A binder for the response regulatory domain-containing protein of Segetibacter faced a mixed chemical problem. The site combined nonpolar helical side chains with lysines, asparagines and a neighbouring loop, so covering its greasy surface risked taking water away from polar groups. All structures and outcomes described here were predictions of a structural model, plausible but untested.

Target sequence: MGLGTVFEEQVEVTAKPRSMTNNVYKDAYPGLLEKVVLSVDDNEMNQLVIAKIMTNAGMKTVTVPNGAEAIKKLKEGLKPDFILMDLEMPVMNGMEASEFIRRNISSQIPIIINSGSVSDVQKWRLRRLGIDEFLEKPYSMKDVFSKLSKYAAVCPA

The starting 64-residue minibinder served as the first lead: SREARELIEWLKVIMKEDGDVDMAVDILRLFPDVIRKHYDEIKEEIKKFDNPEELLKTLDEVAQ

The two are predicted to dock like this:
């Protein structure tokens, strides 16, 4: 009997897996698999990095460069499970977009604010709109996925 | 520069907060023009990481 031994030797010699960390976020956050995030950010670097990380977590990402494009996608029928909204643009575009979405599109889609700083006045205004998830720097992607998973567990598919 | 600072900030998140070397390598490969333009600044910041060797190797590969 040598077939098992022969296969084992071939497997062990031939290749290492690709990245062993490719599945770090999928394995830790299985509730996020196949969930759709709408990422709103005018920074092209941020969009590419976020999309890469979200894809490795098994999520689907729709990226738009500003609040107007986000609203357009939602009006066209996009049903994201989460919205990641940047406020770090020079204009309060993320604030205005968040207000419009809450008043005109959905009171319930989770909006997670992604900003280097959010003033107490801004937090108060967002909380009145039912937006109470803030990612303030420094944050980890573990923090992002932990927040998203909270809503995936509460909001069954 | 702003784009170099932004890339470095993402690498800090991935390496220091998440410890995901393979993702950090993937991120470096997304931005070859930024790396070539700001090689010295990015290299000096990567040297400050706890385990910079794989990132420094990738940086040199991308910069070619």

## Variant 1: F31Q

Binder Phe31, in a loop, rested against target Met45, Leu48 and Val49. Its mutation to glutamine was predicted to be severely damaging. Gln31 reached only Met45, and the binder shifted, losing contacts elsewhere. A polar amide probably could not replace the ring on this nonpolar patch.

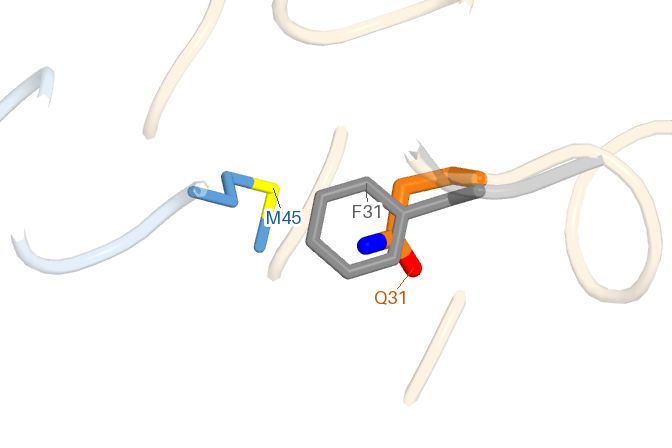
F31Q beside target Met45 (blue), with the old binder overlaid on the new pose, the old side chain gray and the new one orange. In every panel, a dashed line is a polar contact in that particular model; the discussion ignores those that don't recur across predictions.

## Variant 2: D18E and L30P

Binder Asp18, in helix 1, hydrogen-bonded to the backbone of target Met141 and Lys142, while binder Leu30, in helix 2, touched target Leu48. The pair brought a large predicted loss. Pro30 retained its contact, but Glu18 exchanged the hydrogen bonds for contact with target Met20. Either the longer acid or proline's disruption of the helix could have been responsible.

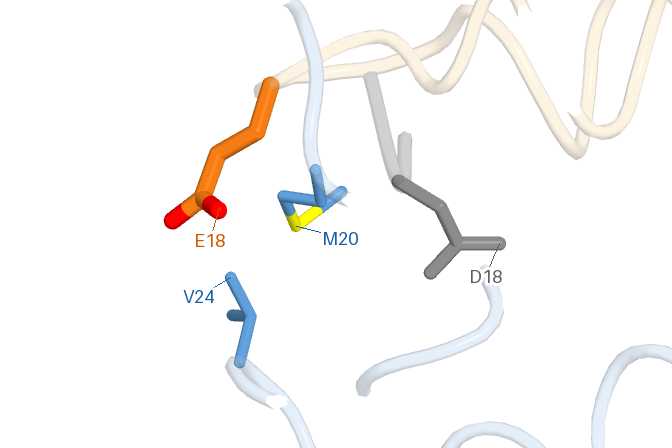
D18E with target Met20 and Val24, the old binder overlaid on the new pose.

## Variant 3: L7F and M23W

Binder Leu7, in helix 1, touched target Met45, and binder Met23, in helix 2, lay against target Lys52, Ile53 and Asn56. This variant was expected to be a weaker binder. Phe7 kept Met45, Trp23 traded Asn56 for target Met141, and binder Asp26 lost its salt bridge to Lys52. Either ring may have been too bulky.

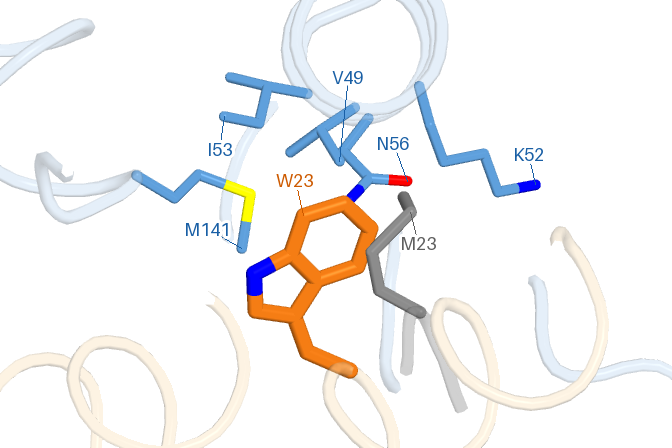
M23W among target Val49, Lys52, Ile53, Asn56 and Met141.

## Variant 4: D20W and F31V

These loop mutations replaced binder Asp20, hydrogen-bonded to target Thr21, and Phe31, which covered the nonpolar patch. Together they were predicted to be damaging. Trp20 reached target Tyr25, Asn56 and Met141, but Val31 only grazed target Met45 and Leu48, suggesting that the added contacts did not compensate for uncovering the patch.

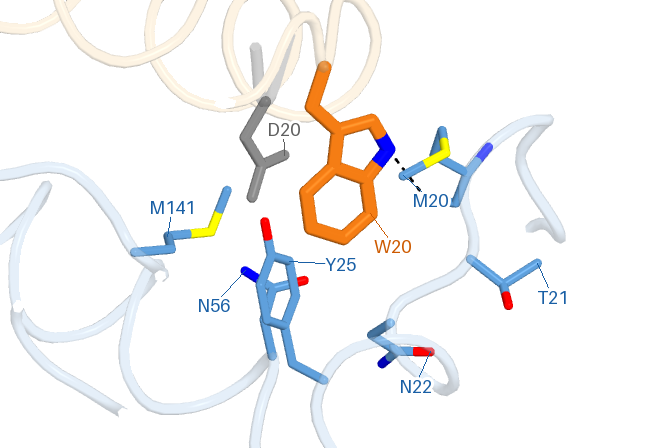
D20W with target residues including Thr21, Tyr25, Asn56 and Met141.

## Variant 5: I27Y

Binder Ile27, in helix 2, sat against target Val49. Tyrosine produced a large predicted loss. The complex could not be modelled with confidence, so crowding by the large, polar-tipped ring remained a conjecture.

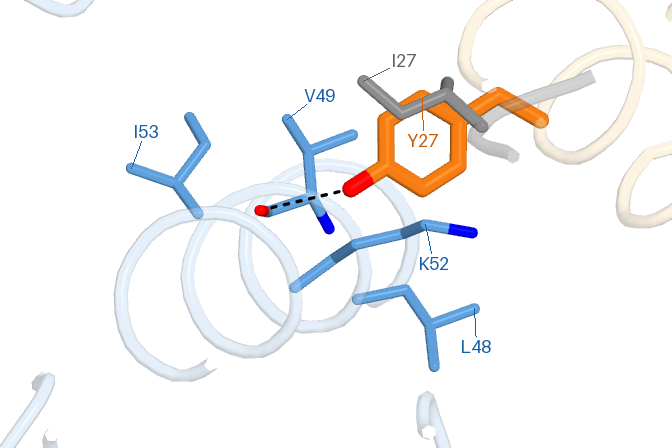
I27Y with target Leu48, Val49, Lys52 and Ile53.

## Variant 6: E17Y and F31W

Binder Glu17, in helix 1, touched target Ser140, while binder Phe31 spanned target Met45, Leu48 and Val49. Enlarging both was expected to give a much weaker binder. Tyr17 made only glancing contacts, and Trp31 exchanged Val49 for target Glu44. The indole may have fitted the patch poorly, although its effect was not isolated.

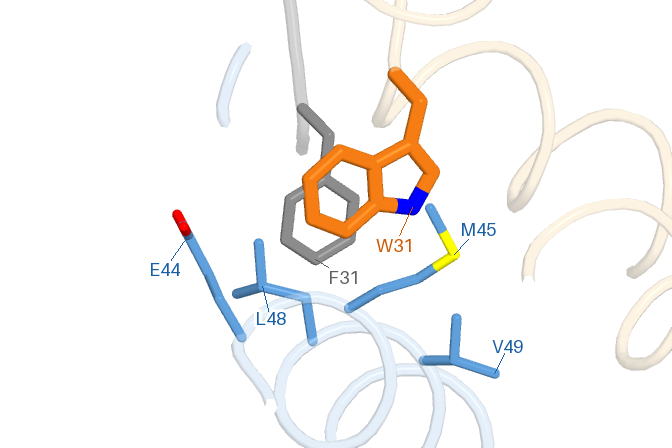
F31W with target Glu44, Met45, Leu48 and Val49.

## Variant 7: L7S

Serine replaced binder Leu7, which leaned on target Met45. The predicted loss was large. Ser7 scarcely reached Met45, and binder Trp10 also lost contact with it. A small polar residue probably weakened the local hydrophobic packing, and perhaps the helix itself.

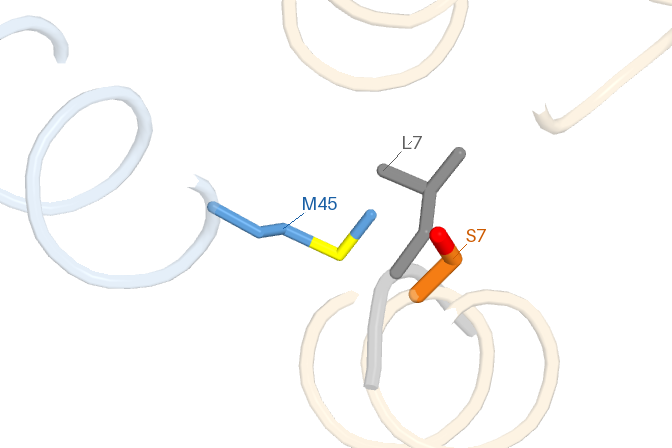
L7S beside target Met45.

## Variant 8: D18L and D26T

Binder Asp18 bonded to the target backbone, and binder Asp26, in helix 2, formed a salt bridge with target Lys52. Removing both acids was predicted to be highly damaging. Leu18 lay against target Tyr25, and Thr26 hardly met Lys52. Leucine's inability to make side-chain hydrogen bonds was a plausible cause, though threonine may have contributed.

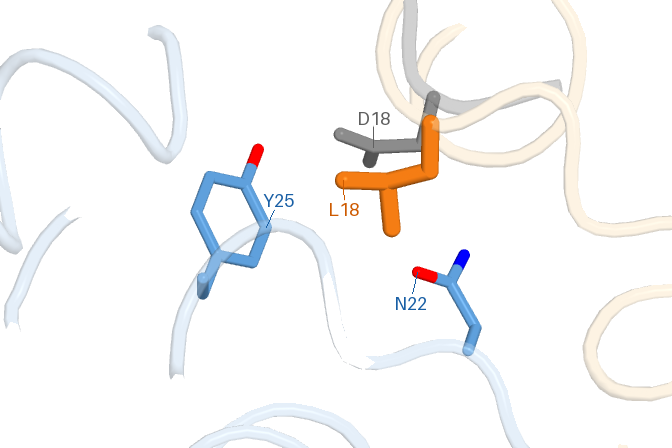
D18L with target Asn22 and Tyr25, the old binder overlaid on the new pose.

## Variant 9: D26Y

Binder Asp26, the partner of target Lys52, was next mutated alone. Tyrosine was predicted to be tolerated, but was not carried forward. It lay against Lys52 without a salt bridge, while helix 1 gained contacts with target Tyr139, Ser140 and Met141. The charge pair therefore appeared replaceable.

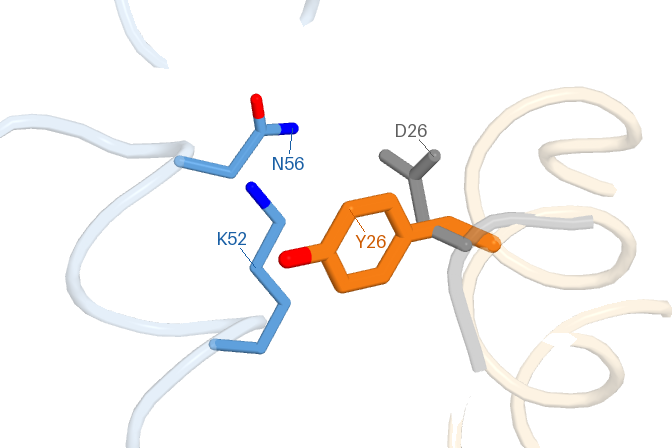
D26Y with target Lys52 and Asn56.

## Variant 10: I27L

Binder Ile27, on target Val49, became its isomer leucine. The result was a predicted loss. Leu27 still touched Val49, so the contacts offered no explanation; isoleucine's branching may simply have fitted better.

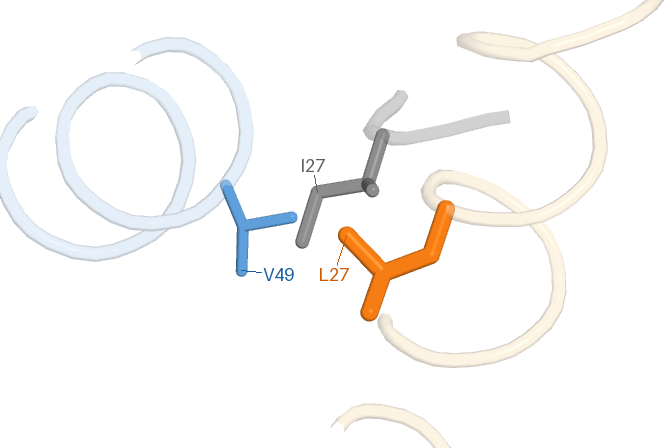
I27L beside target Val49.

## Variant 11: L7V and V34F

Binder Leu7 contacted target Met45, which binder Val34, in helix 3, only brushed. The pair was predicted to be neutral and was not retained. Phe34 now rested on Met45 while Val7 withdrew, so one change may have offset the other.

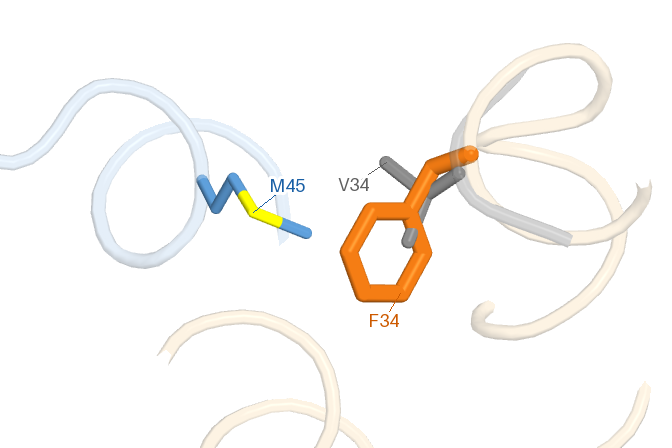
V34F beside target Met45.

## Variant 12: E6I

Binder Glu6, in helix 1, hydrogen-bonded to target Asn43. Isoleucine was predicted to be advantageous, and this variant became the current lead. Binder Ile6 and Glu3 took over target Met45 from binder Leu7 and Trp10. Trp10 reached target Ile53, and binder Glu9 formed a salt bridge with target Lys137. Nonpolar packing on methionine, with these adjustments, probably outweighed the lost hydrogen bond.

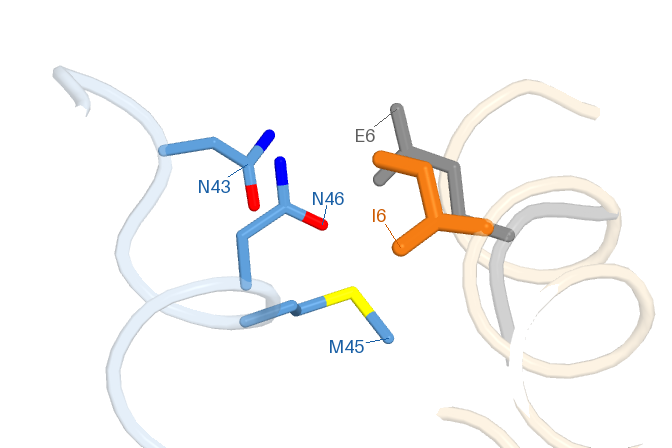
E6I with target Asn43, Met45 and Asn46.

## Variant 13: L30A

In the current lead, binder Leu30 touched target Lys52. Shortening it was predicted to be tolerated, and the lead stayed unchanged. Ala30 kept the contact, although the salt bridge to target Lys137 disappeared. Bulk seemed unnecessary at this position.

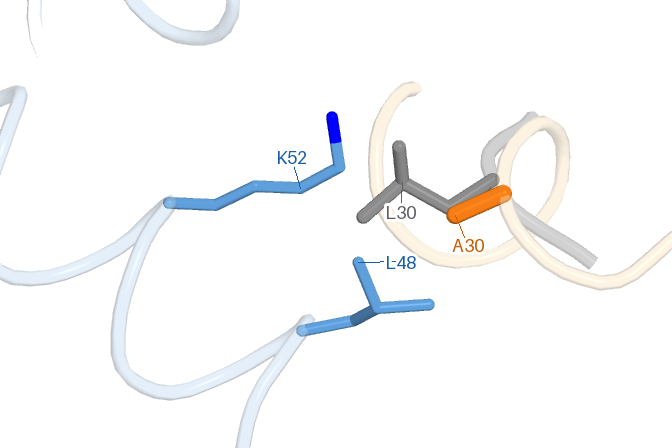
L30A with target Leu48 and Lys52.

## Variant 14: K16S and D20A

Binder Lys16, in helix 1, lay along target Pro138, Tyr139 and Ser140, while binder Asp20 skimmed target Tyr25 and Asn56. Trimming both gave no clear predicted change, and neither mutation was kept. The new residues made little contact, but binder Asp22 gained a hydrogen bond to target Asn22, possibly in compensation.

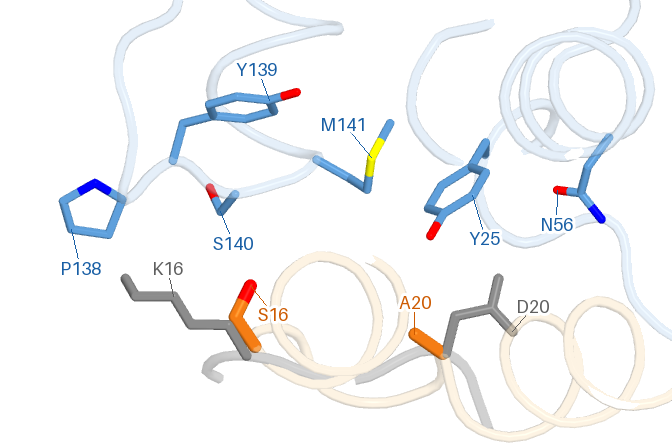
K16S and D20A with target Tyr25, Asn56 and Pro138 through Met141.

## Variant 15: I27F

Binder Ile27 now contacted target Val49 and Lys52. With phenylalanine, the design was expected to be a far weaker binder. Phe27 kept only Val49, and helix 1 lost several contacts with the target loop, including the Lys137 salt bridge. Since phenylalanine lacks tyrosine's hydroxyl, shape seemed a likelier problem here than polarity.

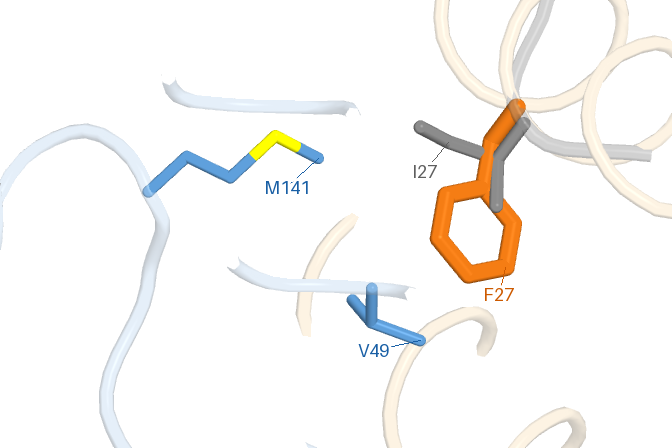
I27F with target Val49 and Met141, the old binder overlaid on the new pose.

## Variant 16: E9D and M23F

Binder Glu9, in helix 1, paired with target Lys137, and binder Met23 touched target Lys52, Ile53 and Asn56. The mutations yielded a predicted gain, and both were kept. Phe23 preserved methionine's contacts and added target Met141, while Asp9 gave up the salt bridge and met target Pro138. Binder Trp10 gained target Lys137, Pro138 and Tyr139 as binder Lys16 left that loop. Broader aromatic packing may explain the gain, but neither mutation was tested alone.

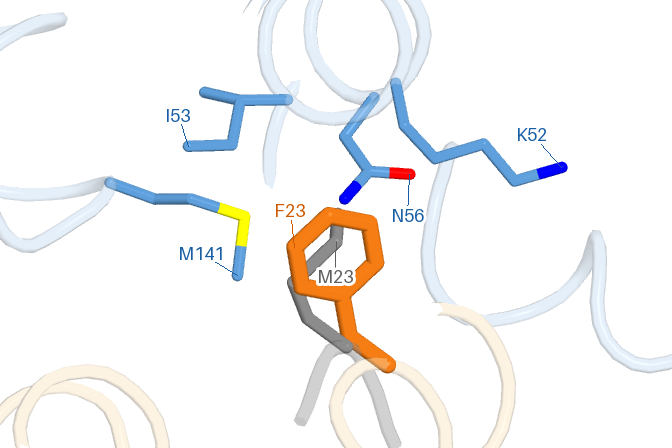
M23F with target Lys52, Ile53, Asn56 and Met141.

## The resulting design

Variant 16, carrying E6I, E9D and M23F, was the best overall, with a confidently modelled interface and a large predicted gain over the start.

Final sequence: SREARILIDWLKVIMKEDGDVDFAVDILRLFPDVIRKHYDEIKEEIKKFDNPEELLKTLDEVAQ

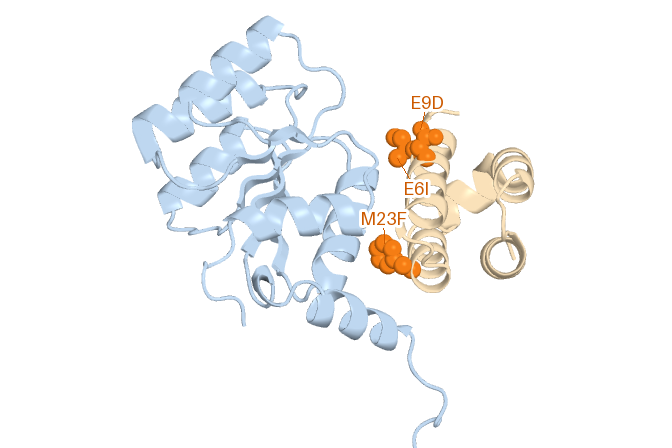
The final complex, with the target pale blue, the binder pale orange and the side chains changed by E6I, E9D and M23F as orange spheres.

The predictions favored closely fitted nonpolar side chains along the target helix: binder Ile6 on target Met45, binder Phe31 across target Met45, Leu48 and Val49, and binder Ile27 on target Val49. Binder Phe23, favored in combination with Asp9, linked target Ile53 and Met141. Binder Trp10, never mutated, bridged the target's helix and loop and hydrogen-bonded to its Asn46. The likely polar anchor was binder Asp18, whose short carboxylate engaged the backbone of target Met141 and Lys142.

Binder positions 16, 20, 26 and 30 accepted some substitutions, and neither salt bridge appeared essential. The predictions argued against leucine or aromatic rings at binder position 27, serine at 7 and glutamine at 31. On the less certain evidence of paired mutations, they also discouraged replacing Asp18, resizing Phe31, placing tryptophan at 23 or introducing proline into helix 2.